The target is a DUF4406 domain-containing protein from an unclassified tailed phage of the class Caudoviricetes, and the sequence used may be just one domain of it. The site is a largely helical surface near its C-terminus, which a 75-residue minibinder meets with its first and third helices.

Target sequence: MNIDLRKVPERATHYSHETEGRRAAYWRLEDGKAREVWIVETDGCLWHAENPKLSPGDAALPLIRRLYLSGPMSGLPEFNYPAFHAEAGRLRALGYHVENPAENDAPPCGTWQAFMRKAIAQLITCEAVALLPGWTESRGALLERQLAVTLGMPTVQSARITNPHTEAQTWHAELIK

Starting binder: SSSSSSEEFAPIVEAIARIAERFIEMSGIDDPEVQRHLRRLRRAKSRRQLRKRLKELINLLNRKADEREADSARR

Predicted structure:
Amino acid sequence: MNIDLRKVPERATHYSHETEGRRAAYWRLEDGKAREVWIVETDGCLWHAENPKLSPGDAALPLIRRLYLSGPMSGLPEFNYPAFHAEAGRLRALGYHVENPAENDAPPCGTWQAFMRKAIAQLITCEAVALLPGWTESRGALLERQLAVTLGMPTVQSARITNPHTEAQTWHAELIK
Amino acid sequence: SSSSSSEEFAPIVEAIARIAERFIEMSGIDDPEVQRHLRRLRRAKSRRQLRKRLKELINLLNRKADEREADSARR
């Protein structure tokens, strides 16, 4: 299935592949119940309905499109912000929504705790964590990964997120767990 | 097994609660409303509920910290 993340409905939480006799669709599922459906029509337009009678059943796969960018900052030149901004730009060009903590207001000296509180608020709104190189040496990134794993959020090395139009399905398959 | 999912989930809730306690300690906020949110977090019955309640607790901590900083700035 070829997914253009920029055209996925904002409220969608899941998708289902086109199969014989069934069109591809996006879904908003709440507690296993289909609240909305967007069926992909032959012209690429979406047919939308609320409270559909149909359900995707076991065909529903979670959409991963909002990423939290995690990695080392302290002790690196410019707080490693150039690496964060470059990677956020790359991921956004692939169509992801990226929560990049390097775009937060920099805390005054000695306020690591305030930075982390705001960063964690961003993280828990995301669907997955993308890890920059060197994350294993960062107190903040280790805590963020621990939180994400405990919450059941996929965590992957950011460089593995290669999502040209033809490879979007592969990335989503690796992140769907 | 699925019949013991509540037992498997309880350690996850406690692990998240311990993380939340670290953030409360790091914030320096000692507030009964925060403690009520922590207790509510510990009663979560699903990963989605746990995530929602953690989000609420962290947002509360940020609000309390912002209020404390604003009060200090008015001195």

All structures and effects here come from comparing computed models, and none is measured. Each candidate carries mutations in the binder and is compared with the reference, the best design up to that point.

For A15D with R51Y, predicted binding is much lower. The binder's R51, on helix 3, hydrogen-bonds to the backbone of target I124 and C126, while A15, on helix 1, only grazes target T150. Tyrosine may be unable to reproduce those bonds, but the candidate has no reliable placement on the target, and either mutation could be responsible.

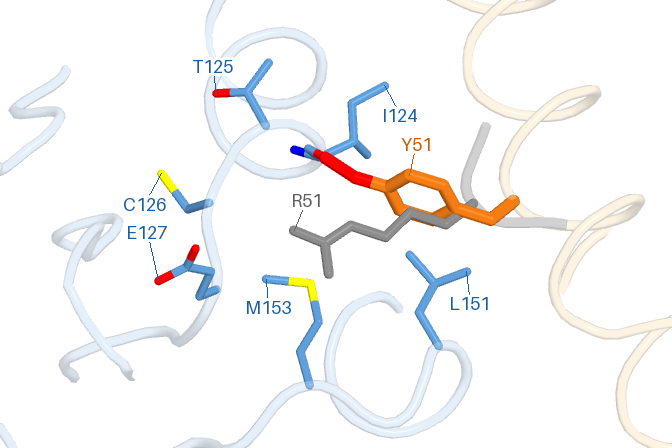
R51Y near target I124, C126 and M153, with the old side chain in gray, the new one in orange and target residues in blue. These views use one predicted model apiece and draw its polar contacts as dashes; the text counts only contacts that most of the models share.

In this binder, R48Q plus D66M is predicted to reduce binding sharply. Both original residues form salt bridges from helix 3, R48 with target D31 and D66 with target K118. Neutral replacements cannot keep either charge pair, which may be why no convincing complex emerges.

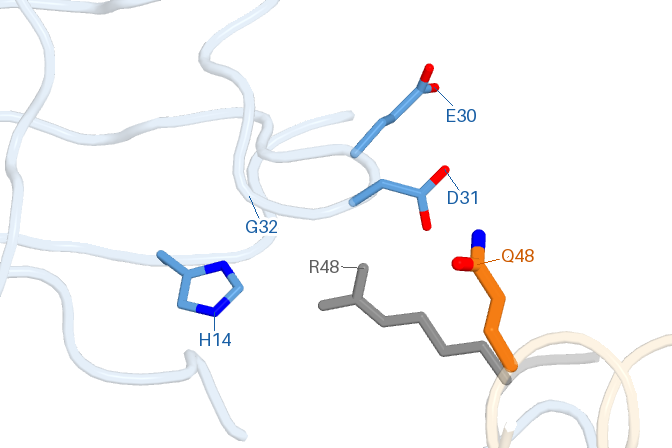
R48Q near target E30 and D31, with the variant laid onto the earlier design's pose.

Relative to the reference, I58R with N59L is expected to bind far worse. The binder's I58 rests against target I120 and A121, and N59 just brushes A121. The new arrangement is uncertain, but a charged arginine plausibly suits that nonpolar patch poorly, especially with target R117 nearby.

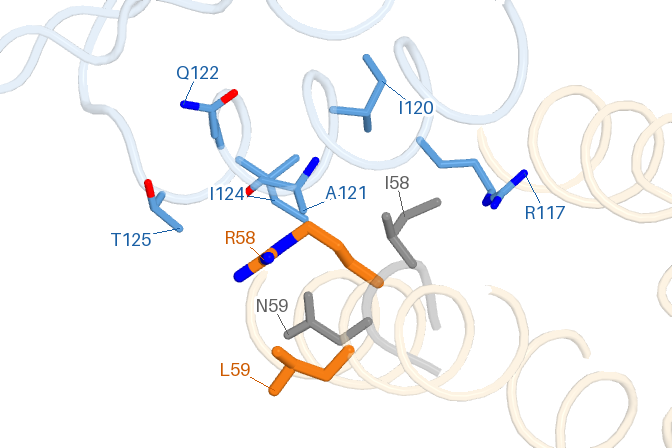
I58R and N59L near target R117, I120 and A121, overlaid on the earlier pose.

Here I16L and L50K are examined together, and modelled binding is greatly diminished. In the reference, I16 touches target T150 and L151, and L50 meets L151 from the other helix. One mutation reshapes this hydrophobic cluster and the other adds a charge to it. With no dependable model of the complex, their effects cannot be separated.

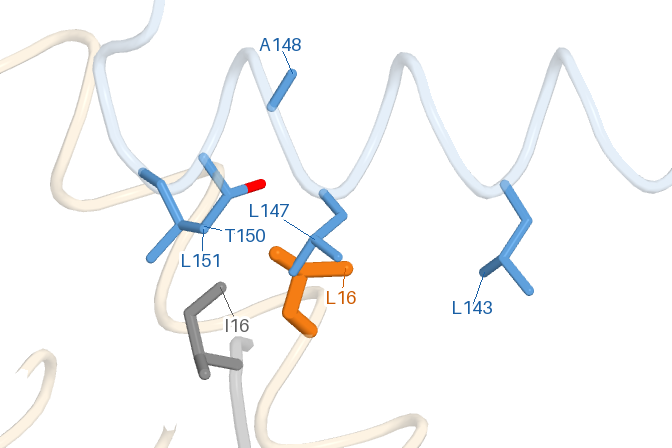
I16L near target L147, T150 and L151, overlaid on the earlier pose.

Under F23Q and K55R, predicted affinity moves steeply downward. The binder's F23 sits against target M116, I120 and L143, and K55 lies along target I124. Trading an aromatic ring for a polar amide looks like the harsher change, though the candidate settles into no clear position that could confirm this.

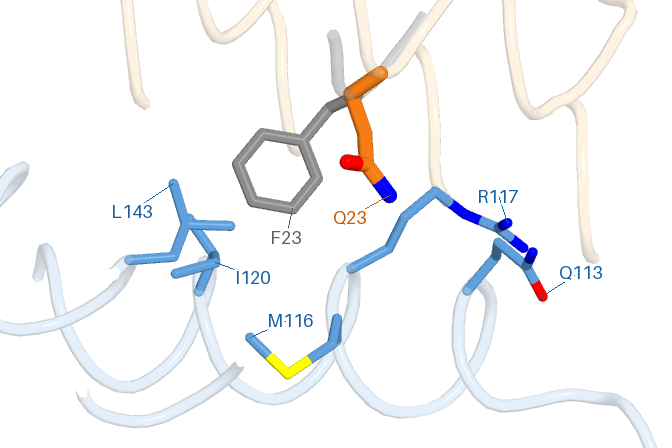
F23Q near target M116, I120 and L143, overlaid on the earlier pose.

So here's the deal with R51H plus K55R: it is predicted to bind worse. Histidine is shorter than arginine and may fall short of the backbone at target I124 and C126. The placement is again doubtful, and K55R could share the cost.

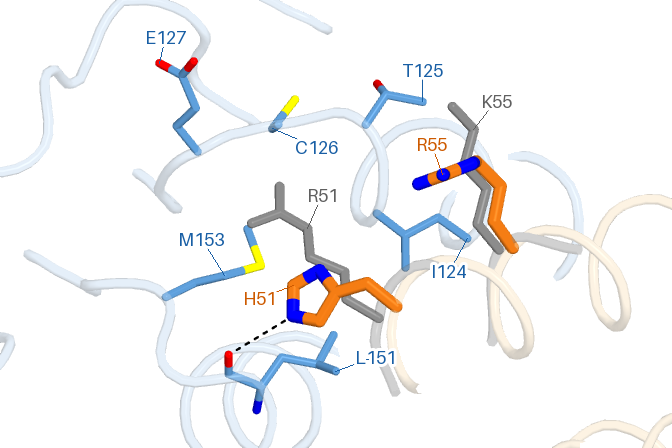
R51H and K55R near target I124, T125 and C126.

For I12N with R47Q, computed binding is higher. The binder's R47 only skims target T150, L151 and G152, whereas Q47 hydrogen-bonds to the T150 backbone and leans on L151. N12 keeps isoleucine's contact with T150, and binder I19 gains one with target L143. Glutamine's better fit at the end of this target helix is a plausible explanation, although neither mutation is tested alone. This candidate becomes the reference.

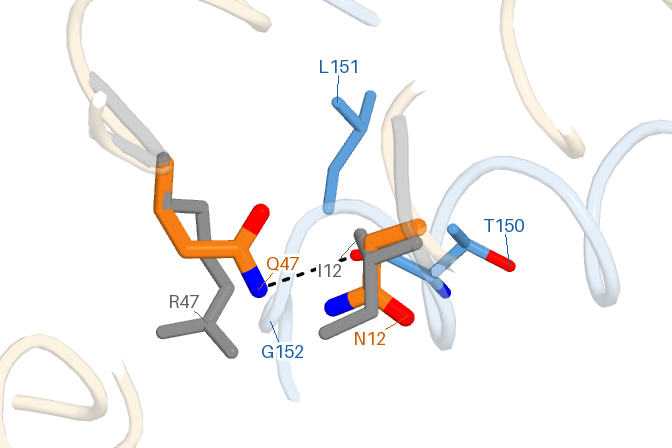
R47Q and I12N near target T150, L151 and G152.

In the new reference, Q47E with R51V cuts predicted binding heavily, leaving no trustworthy bound arrangement. Glutamine and arginine side chains can both donate hydrogen bonds to backbone carbonyls, here probably those of target T150, I124 and C126. Neither charged glutamate nor valine can, so both anchors may be lost at once.

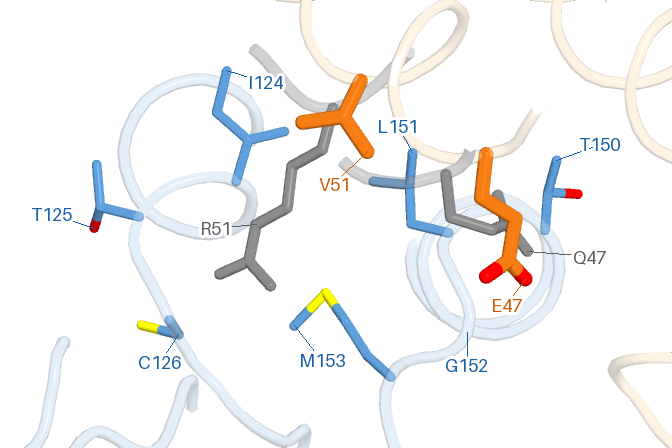
R51V and Q47E near target I124, C126, T150 and L151.

Relative to the reference, M26P with K55I is expected to bind about the same. Proline gives up methionine's contact with target Q113, while I55 touches target I124 as lysine did. Binder E25 picks up target T111 and Q113, and the F23 backbone bonds to target R117. Meanwhile, binder R51 loses its bond to target C126, and binder N62 loses part of its hold on R117. Gains and losses seem to cancel, and the reference stays.

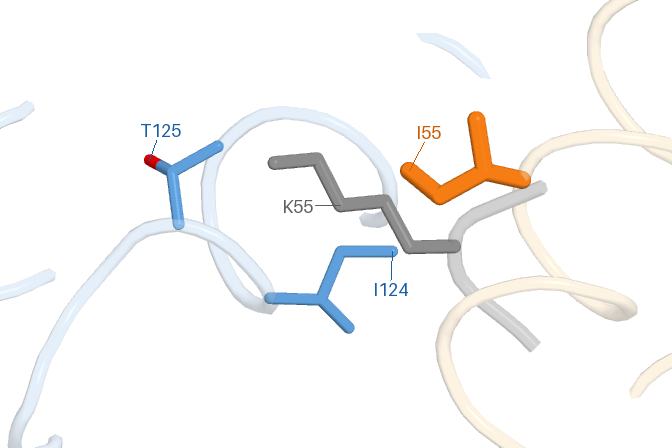
K55I beside target I124 and T125.

Here L61Q is examined alone, and it diminishes predicted binding. Leucine, late in helix 3, lies against target R117, whose long carbon stem offers a surface for nonpolar packing. Glutamine makes no lasting target contact, and binder F23 loses target M116. New contacts from binder L54 to target L151 and from binder A65 to R117 apparently do not compensate.

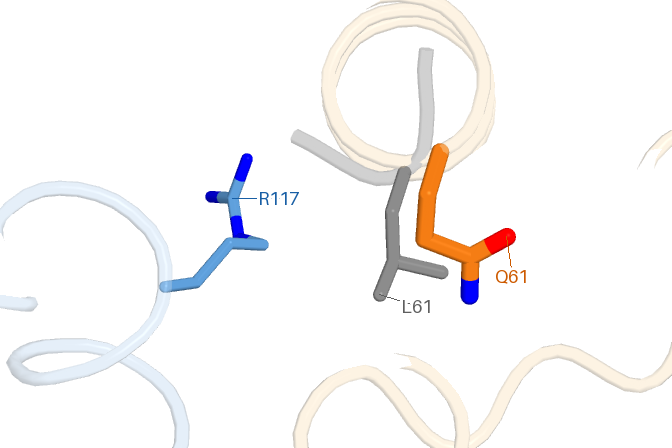
L61Q beside target R117.

Under R51A, modelled affinity falls a long way. Arginine both packs against target I124 and bonds to the backbone of I124 and C126, while alanine merely grazes target L151. This single mutation shows that R51 matters in its own right. Its reach and hydrogen bonding are the likely reasons, consistent with the losses in the tyrosine, histidine and valine candidates.

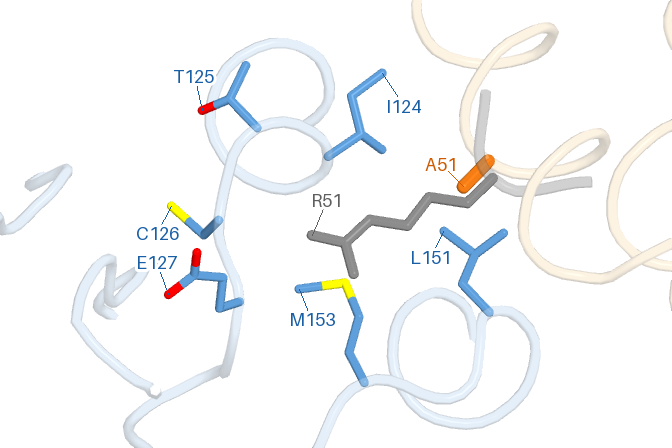
R51A near target I124, C126 and L151.

As for N12L with I19L, it is predicted to bind much worse. On helix 1, N12 touches target T150, and I19 fits against target L143, Q146 and L147. Leucine branches differently from isoleucine, which could matter in a snug site. But the candidate cannot be placed with confidence, and the old contacts do not explain so large a drop.

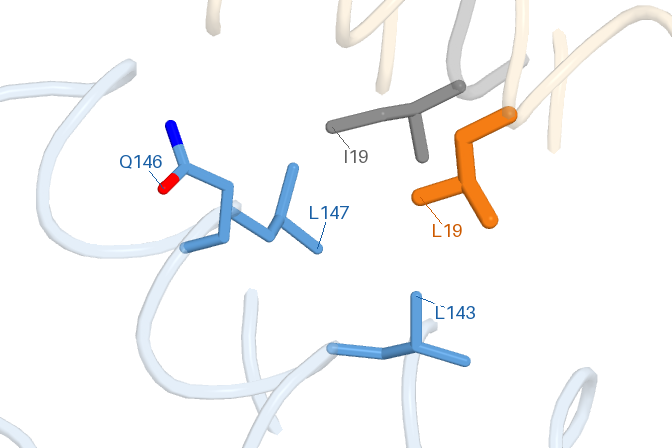
I19L near target L143, Q146 and L147.

For S27E, predicted binding is much higher. The serine on helix 1 hardly reaches target R117, but glutamate packs against it and forms a salt bridge. Its length and negative charge both seem well matched to that arginine. Elsewhere, binder N12 gains a bond to the target's T150 backbone, F23 reaches target Q113, and L54 contacts target L151. The candidate takes over as the reference.

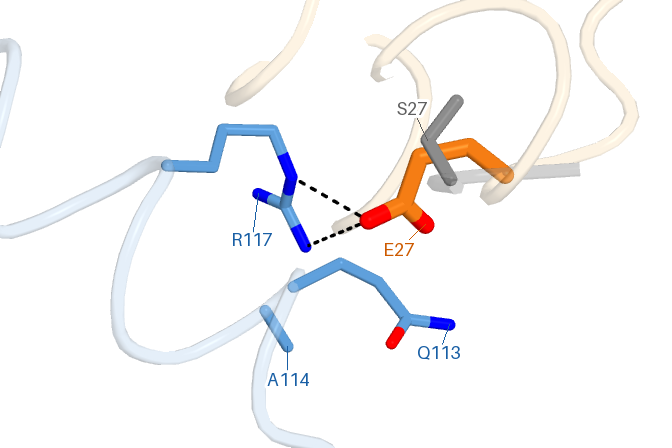
S27E near target Q113, A114 and R117.

In this binder, L54Q is predicted to weaken binding severely. L54, on helix 3, spans target I124 and L151, linking hydrophobic side chains from two target helices. A polar amide probably sits poorly between them, though the model offers no firm picture of the new complex.

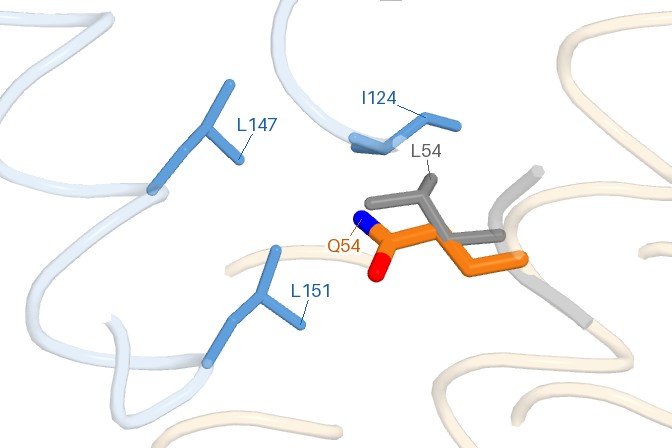
L54Q near target I124, L147 and L151, overlaid on the earlier pose.

Relative to the reference, K55L with I58F is expected to bind better. Where lysine touches only target I124, L55 covers A121, I124 and T125. F58 keeps isoleucine's contacts with target R117 and I120 but gives up A121, and binder N12 loses its bond to the target's T150 backbone. Broader nonpolar coverage may explain the gain, though the credit belongs to the pair. Both mutations are kept.

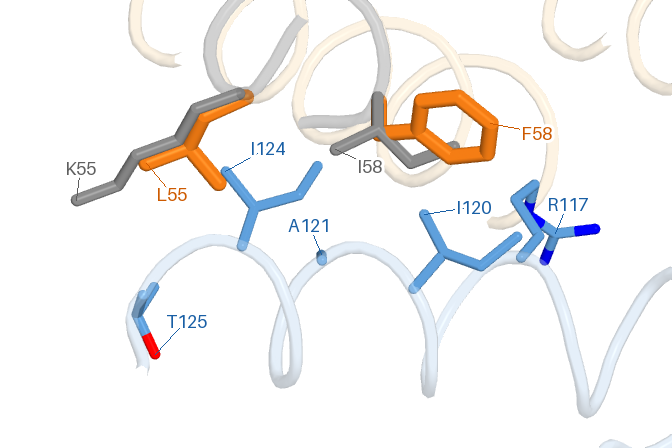
I58F and K55L near target R117, I120, A121, I124 and T125.

That candidate is the best overall. It carries I12N, S27E, R47Q, K55L and I58F, has a confidently modelled interface, and is predicted to bind far better than the starting design.

Final binder: SSSSSSEEFAPNVEAIARIAERFIEMEGIDDPEVQRHLRRLRRAKSQRQLRKRLLELFNLLNRKADEREADSARR

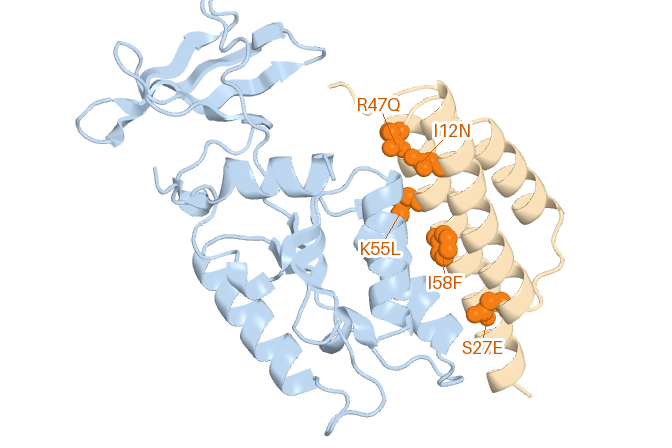
The final complex, with the target in pale blue, the binder in pale orange and side chains that differ from the start as orange spheres.

The predictions favor a binder with a hydrophobic center and well-placed polar groups around it. On helix 1, I16, I19 and the aromatic F23 cover target residues including M116, I120, L143, L147 and L151. On helix 3, L50, L54, L55 and F58 cover a surface running from target I120 and A121 to I124 and L151. Around them, the models favor arginine at binder position 51 for the backbone of target I124 and C126, and glutamate at 27 and leucine at 61 for target R117. Glutamine at 47 for the target's T150 backbone and aspartate at 66 for target K118 also look useful, though both are tested only in pairs.

The clearest things to avoid are stripping away R51 and putting a polar side chain such as glutamine at 54 or 61. Paired mutations also argue, less directly, against a polar residue at 23, positive charge at 50 or 58, and assuming that leucine can stand in for isoleucine at 16 or 19.